Editing a minibinder against a bacterial nucleotidyltransferase

The starting design was a 91-residue helical minibinder that laid its second and third helices against a bacterial nucleotidyltransferase. Everything here about binding is inferred from predicted structures, and neither structures nor outcomes were measured.

Target sequence: MKKNERLQQLTNAYQRLRESLEFPLSEPLVLDAAIQRFEFTFELAWKTLKIILEDQGFLCHSPKSCLKEAFKMGWIHDEENWIGLLKARNMTSHVYDEGMARDIYKTIKDKHHLFQSLILALNAIQLSEL

Starting binder: NIMTKEQAEKIVKLKEELIELVEKDKKLSPQQKRLIIKLLNLIIKLVKKIEGEEDTKDVVEDIIDDLEIIKVFMNDEEKKVIDKIIKELKQ

Structure prediction before any mutation:
């Protein structure tokens, strides 16, 4: 699969996540949709990052290690906020009450813009290889 | 199709217009503005590199794909300028 296709898939996933965040939490299923779309977006983000890092000669095999490598490369910033997103993603597998879900949602709402910065950074790297 | 000097110059003018809109866009963070402007400058560098060259279809398609990605993060006014750049690239 072309790197451009992976970046487009990630961009589309992030756009759907952003759209879910435009609705009030009082709307039915908004909380569940935001968390599900966040999980999908995060999965695509670190796997796209992995592919682009491997093309540059760097191996990583987990979300944490791929993010760590991207920080070393200077491709992403705000390490504390990215760690917050990673913790939220890991917690989605263990959500057992609405309080946890709302805490995860607050993290998503506050920090989802990091996906936009990642997409723009990876796009610039791809253009530099042309 | 070979990109003419006139096409390249028109794209450069549209990019300058777009950068002005991006700098004034209050919904973008300073970091996001810098990344978008960096992307737009890379695109213009490629446009100038392919000016007058043959067999550039793949590069033009890659530029259009990147502009479509940037467009997702843009407001309505910025999107209109991006659409003009894409239209020029497709001629």
């Amino acid at each position: 699969m072309k790197k451009n296709e992976r970046l487009q898939q990630l961009t589309n996933a992030y756009q759907r996540l952003r759209e879910s965040l435009e609705f009030p939490l009082s709307e039915p299923l908004v909380l569940d949709a935001a968390i599900q779309r966040f999980e999908f977006t995060f999965e695509l983000a670190w796997k796209t990052l992995k592919i682009i890092l491997e093309d540059q000669g760097f191996l990583c095999h987990s979300p944490k290690s791929c993010l760590k490598e991207a920080f070393k490369m200077g491709w992403i910033h705000d390490e504390e906020n990215w760690i917050g997103l990673l913790k939220a993603r890991n917690m989605t597998s263990h959500v057992y009450d609405e309080g946890m879900a709302r805490d995860i949602y607050k993290t998503i709402k506050d920090k989802h813009h990091l996906f936009q910065s990642l997409i723009l950074a990876l796009n610039a790297i791809q253009l530099s290889e042309l | 199709n070979i990109m003419t000097k006139e096409q390249a110059e028109k794209i450069v003018k549209l990019k300058e217009e777009l950068i002005e809109l991006v700098e004034k866009d209050k919904k973008l963070s300073p970091q996001q503005k810098r990344l978008i402007i960096k992307l737009l400058n890379l695109i213009i560098k490629l446009v100038k590199k392919i000016e007058g060259e043959e067999d550039t279809k793949d590069v033009v398609e890659d530029i259009i794909d990147d502009l479509e990605i940037i467009k997702v993060f843009m407001n309505d006014e910025e999107k209109k300028v991006i659409d003009k750049i894409i239209k020029e690239l497709k001629q």

The binder's second helix ran along the target's C-terminal helix, with Gln32, Leu35, Ile36, Leu39, Leu42, Ile43 and Leu46 covering the stretch from target Gln116 to Leu130. On the binder's third helix, Asp62 and Asp66 lay near the end of that stretch, Ile69 and Val72 met the target's N-terminal helix, and Phe73 bridged the two target helices. Each step edited the best binder so far, called the parent.

Step 1, Leu42Ala, came out behind in the prediction. The leucine, on the second helix, had rested against target Ala124 and Leu127, and with alanine the binder could no longer be placed with confidence. A methyl group is probably too short to cover that hydrophobic surface. The leucine stayed.

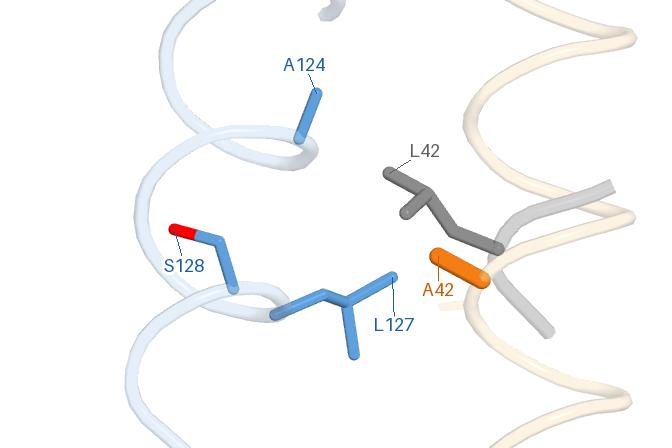
Leu42Ala beside target Ala124, Leu127 and Ser128, with the old side chain in gray, the new one in orange and target residues in blue. Here and below, any dashes link polar atoms that lie close in one sampled model; some don't hold up in repeat predictions, and the text doesn't count them.

Step 2 made Asp66Trp, and predicted binding was improved. The aspartate had lain against target Asn123 and Leu127. Tryptophan kept both and reached target Leu130, which binder Leu46 and Asp62 stopped touching. The gain could reflect the added nonpolar surface, or simply the removal of a charge from beside a leucine. This became the parent.

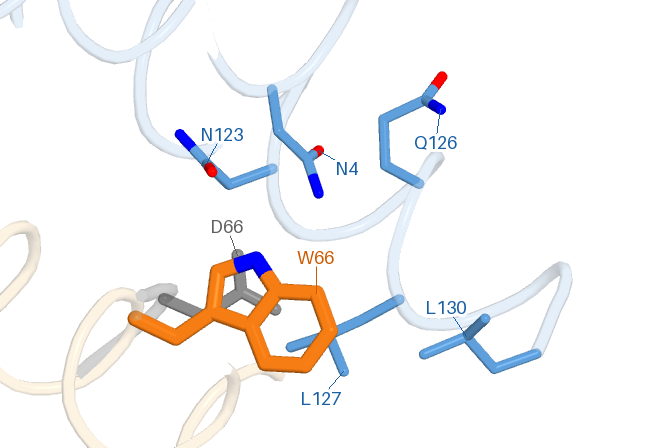
Asp66Trp with target Asn123, Gln126, Leu127 and Leu130.

In step 3, Leu35Val gave a poorer predicted binder and was dropped. Leucine had packed against target Leu120 and Ala121, whereas the valine design had no reliable docked position. Valine is also hydrophobic, but it is shorter and less comfortable in a helix, and either could have mattered.

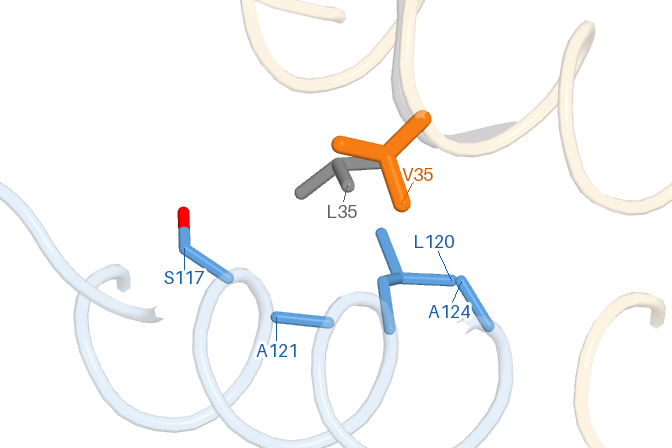
Leu35Val with target Ser117, Leu120, Ala121 and Ala124.

Step 4 combined Lys38Pro/Val72Phe/Phe73Met, and predicted affinity was much lower. In the parent, Lys38 only grazed the target, Val72 sat on target Thr11 and Gln15, and Phe73 lay among target Tyr14, Gln116, Ile119 and Leu120. The variant gave no trustworthy complex and was discarded. A proline within the second helix, extra bulk at 72 and loss of the ring at 73 are all plausible causes.

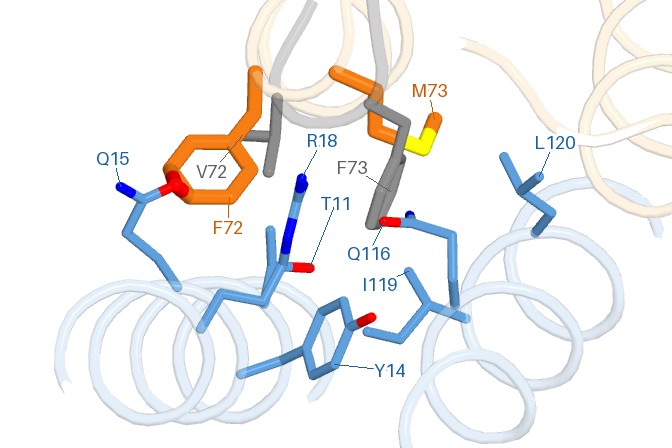
Phe73Met and Val72Phe with target Thr11, Tyr14, Gln15, Arg18, Ile119 and Leu120.

With Gln31Tyr/Leu39Glu/Phe73Leu, step 5 came out far behind in the prediction and was not kept. Gln31 had hydrogen-bonded to target His77, and Leu39 had been surrounded by target Leu120, Asn123, Ala124 and Leu127. The new binding mode was uncertain. Burying a glutamate there would likely be costly, and leucine might underfill the site of Phe73, but the edits cannot be judged separately.

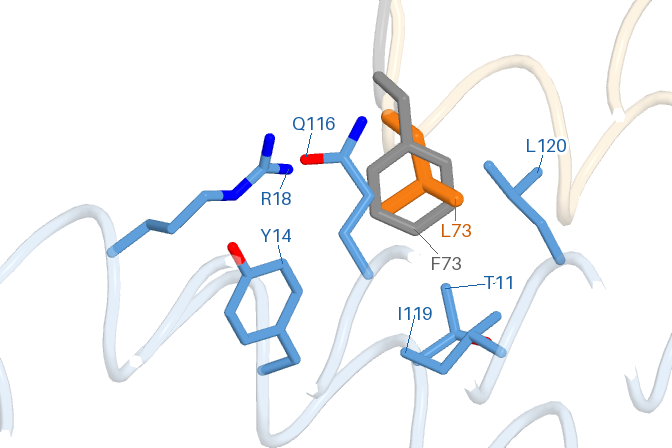
Phe73Leu with target Tyr14, Gln116, Ile119 and Leu120.

Step 6, Gln32Asp, produced a far better predicted binder. Early in the second helix, glutamine had hydrogen-bonded to target Ser117 while leaning on Gln116 and Leu120. Aspartate bonded to both Gln116 and Ser117 and stayed against Leu120. A short carboxylate seems well matched to these neighbouring hydrogen-bond donors at the edge of the hydrophobic patch. The edit was carried forward.

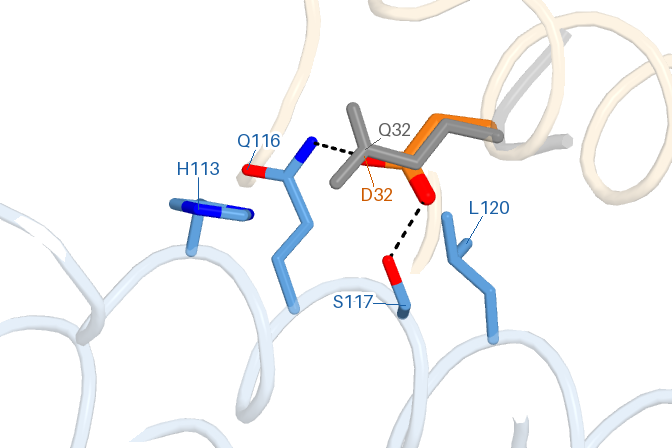
Gln32Asp with target His113, Gln116, Ser117 and Leu120.

Ile43Val, in step 7, was predicted to be strongly deleterious. Isoleucine had packed against target Leu127, which valine, one carbon shorter, hardly reached. Binder Leu39 shifted from target Leu120 toward Leu127, and binder Trp66 traded target Leu130 for Leu7. This suggests that the full length of Ile43 helped seat its neighbours, and it was retained.

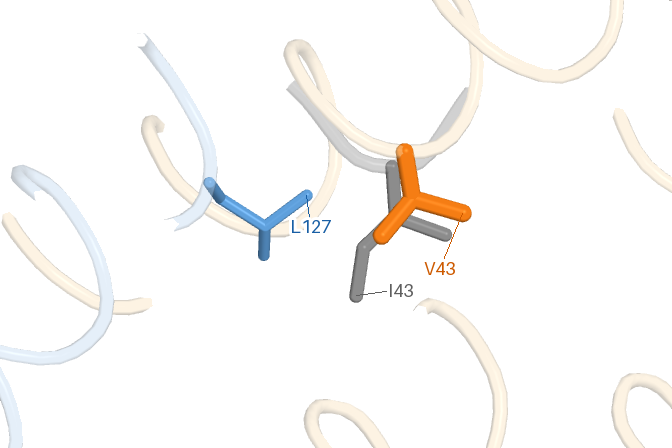
Ile43Val beside target Leu127.

Step 8 brought Leu28Asn/Asp32Thr/Ile43Ser, and predicted binding was greatly reduced. Asn28, in a binder loop, gained a hydrogen bond to target Gln116, but Thr32 lost the aspartate's bonds and Ser43 scarcely met target Leu127. Binder Lys27 also came close to the similarly charged target Arg18. The changes at 32 and 43 are the likely culprits, given the earlier single edits. The parent stood.

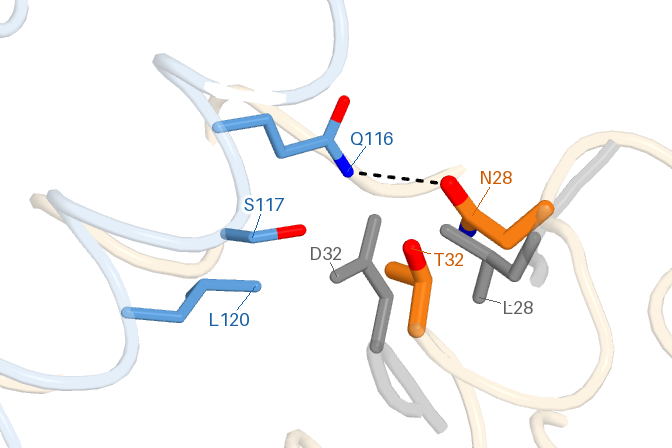
Asp32Thr and Leu28Asn with target Gln116, Ser117 and Leu120.

After Leu39Asn in step 9, predicted affinity was lower. Leucine had packed on target Leu120, Asn123 and Ala124. Asparagine hydrogen-bonded to target Asn123 and the backbone of Leu120 and Ala124, and lay against Ala124 and Leu127. Those bonds presumably did not repay the cost of stripping water from an amide in the middle of the interface. Leu39 was kept.

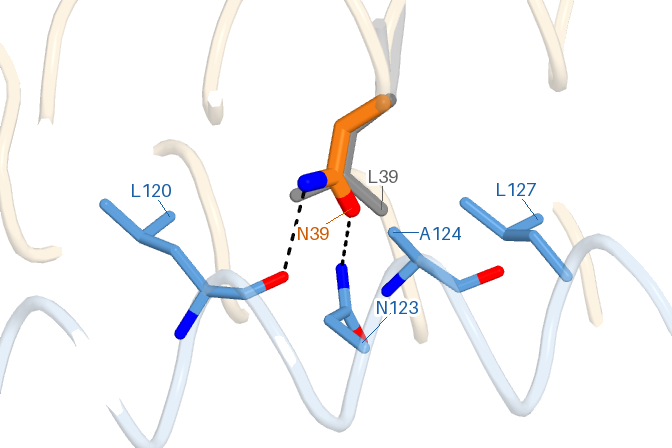
Leu39Asn with target Leu120, Asn123, Ala124 and Leu127.

Step 10, Gln31Arg/Lys38His/Phe73Thr, gave a much poorer predicted binder and was set aside. Arg31 formed hydrogen bonds to target His77 and the backbone of Trp75, but His38 loosened the lysine's contact with target Ala124. Thr73 kept target Gln116 and Leu120 while losing Tyr14 and Ile119. Vacating the space between the target helices probably hurt most, though that edit was not isolated.

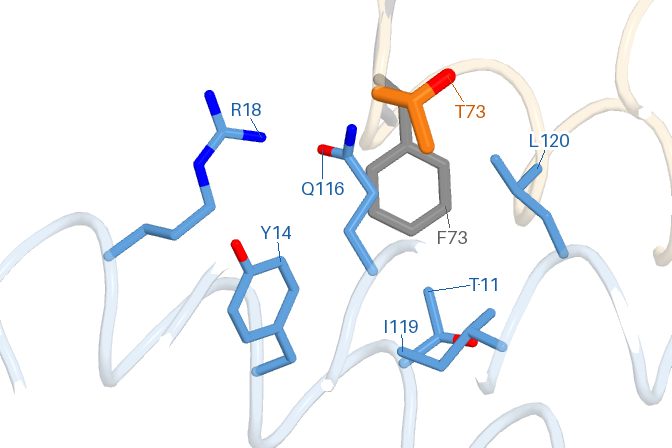
Phe73Thr with target Tyr14, Gln116, Ile119 and Leu120.

Step 11 made Ile36Leu, leaving predicted binding essentially unchanged. Both isomers packed against target Leu120 from the second helix, so this contact apparently tolerates a change in branching when size and hydrophobicity are preserved. The parent kept isoleucine.

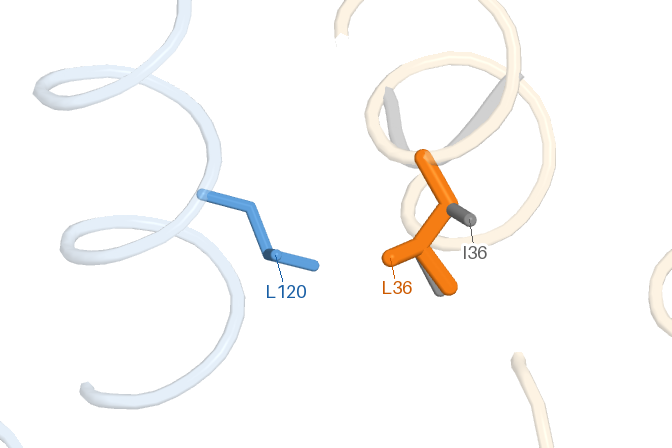
Ile36Leu beside target Leu120.

In step 12, Gln31Tyr/Glu53Lys/Asp65Phe came out ahead in the prediction. Tyr31 settled against target His77 and Ser117, which glutamine had only brushed in this parent. Phe65, on the third helix, reached target Asn4 and Gln8, where aspartate had made no lasting contact. Loop residue 53 had no steady contact before or after. Wider coverage at the rim may explain the gain, but no single edit can claim it. All three were carried forward.

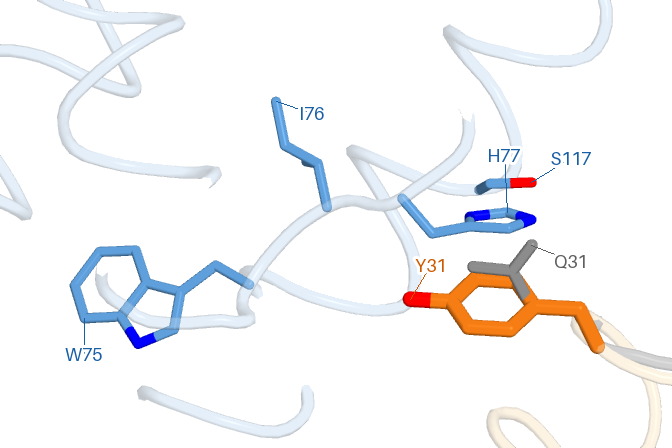
Gln31Tyr with target Trp75, Ile76, His77 and Ser117.

Step 13, Leu35Lys/Leu39Met/Phe65Met, was predicted to be deleterious and was not adopted. Lys35 still lay on target Leu120 and Ala121, and Met65 on target Asn4 and Gln8. Met39 lost target Leu120 but held the leucine's other partners. With the contacts so similar, the cost may lie in putting a charge on a nonpolar patch, or in using more flexible side chains.

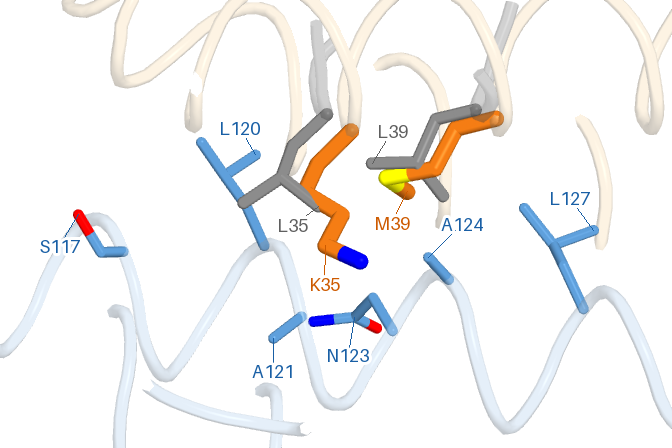
Leu39Met and Leu35Lys with target Leu120, Ala121, Asn123, Ala124 and Leu127.

Trp66Ala followed in step 14, and predicted affinity was higher. Tryptophan had hydrogen-bonded to target Asn123 and covered Asn123, Leu127 and Leu130. Alanine kept Leu127 and bonded to Asn123 through its backbone. Meanwhile binder Leu35 gained target Ser117 and binder Leu42 gained target Ala124 and Ser128, although binder Leu39 lost target Leu127. The smaller residue may have let the helices settle better, and the benefit in step 2 may have come mostly from removing aspartate. This became the parent.

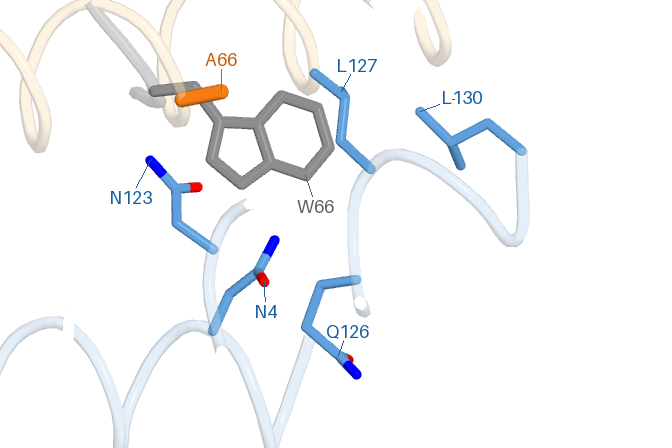
Trp66Ala with target Asn123, Gln126, Leu127 and Leu130.

Step 15, Tyr31Glu, was predicted to be about neutral. Glutamate only skimmed target His77 and Ser117, where the ring had packed, so that packing seems to contribute little. This points indirectly to Phe65 as the likelier source of the gain in step 12. Tyr31 remained.

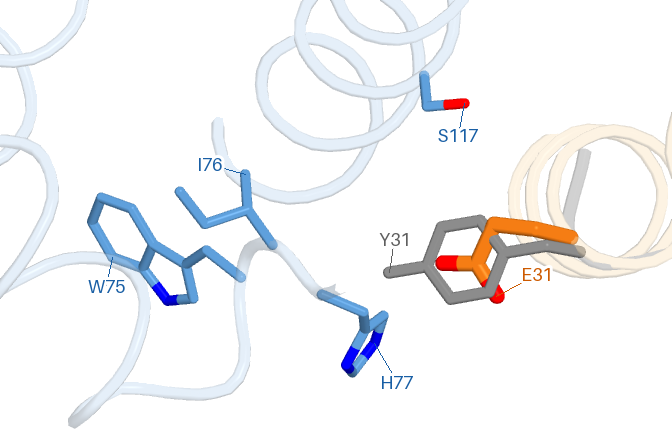
Tyr31Glu with target Trp75, Ile76, His77 and Ser117.

With Leu46Val in step 16, predicted binding was much the same. Valine kept target Leu130 but lost Leu127, and binder Lys49 gained a hydrogen bond to the backbone of target Leu130. That bond may have compensated, or this end of the second helix may be forgiving. The parent was unchanged.

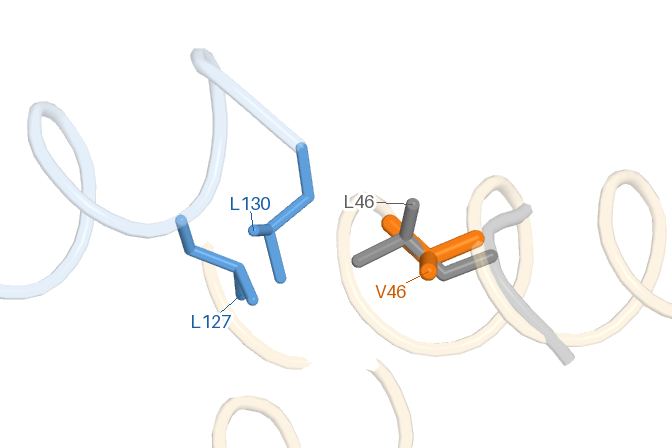
Leu46Val with target Leu127 and Leu130.

Step 17, Val72Ser, came out roughly level in the prediction. Valine had packed on target Thr11 and Gln15, with a backbone hydrogen bond to Arg18. Serine instead hydrogen-bonded to target Gln15, which binder Phe73 now also touched. On this polar surface, hydrogen bonding seems a fair exchange for modest packing. Valine stayed.

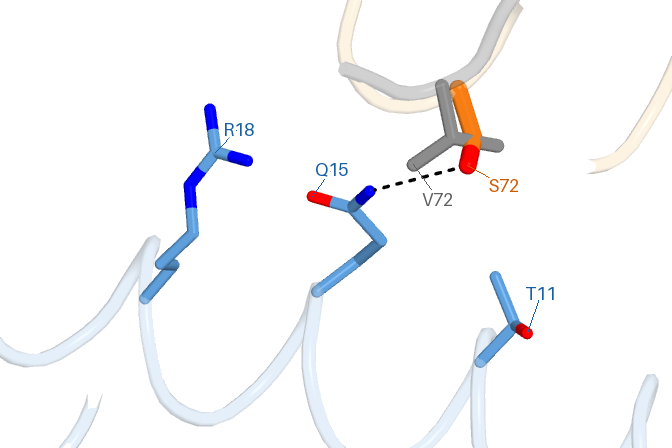
Val72Ser with target Thr11, Gln15 and Arg18.

The best design overall was the one from step 14, carrying Gln31Tyr/Gln32Asp/Glu53Lys/Asp65Phe/Asp66Ala relative to the start. It was a far better predicted binder than the starting design, and its interface was modelled with confidence.

Final binder: NIMTKEQAEKIVKLKEELIELVEKDKKLSPYDKRLIIKLLNLIIKLVKKIEGKEDTKDVVEDIIFALEIIKVFMNDEEKKVIDKIIKELKQ

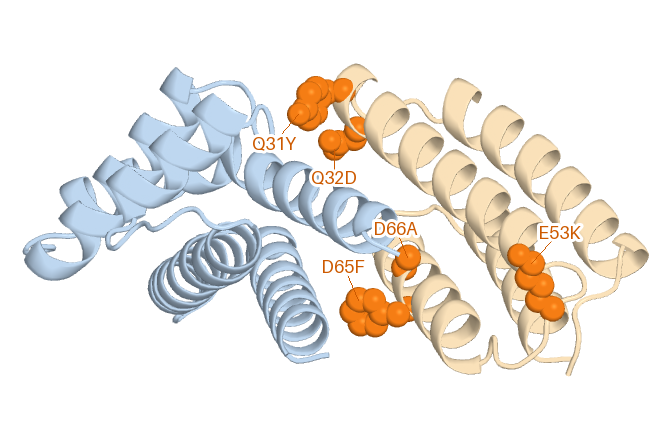
The whole final complex, with the target in pale blue, the binder in pale orange and side chains that differ from the start as orange spheres.

Against this target, the predictions favor full-sized aliphatic side chains along the strip formed by target Leu120, Ala121, Ala124 and Leu127. Binder Leu35, Leu39, Leu42 and Ile43 carried that contact, and shortening 35, 42 or 43, or making 39 polar, lowered predicted affinity. They also favor aspartate at binder position 32, hydrogen-bonding to target Gln116 and Ser117, and alanine at 66 over either tryptophan or aspartate.

Phenylalanine looks preferable at binder position 73, between the target helices, and at 65, against their N-terminal end of the site, though both were only changed alongside other edits. Binder positions 31, 36, 46 and 72 were more permissive, accepting glutamate, leucine, valine and serine respectively. The changes to avoid, on these predictions, are trimming the hydrophobic core of the interface and placing polar or charged groups within it, even when they offer new hydrogen bonds.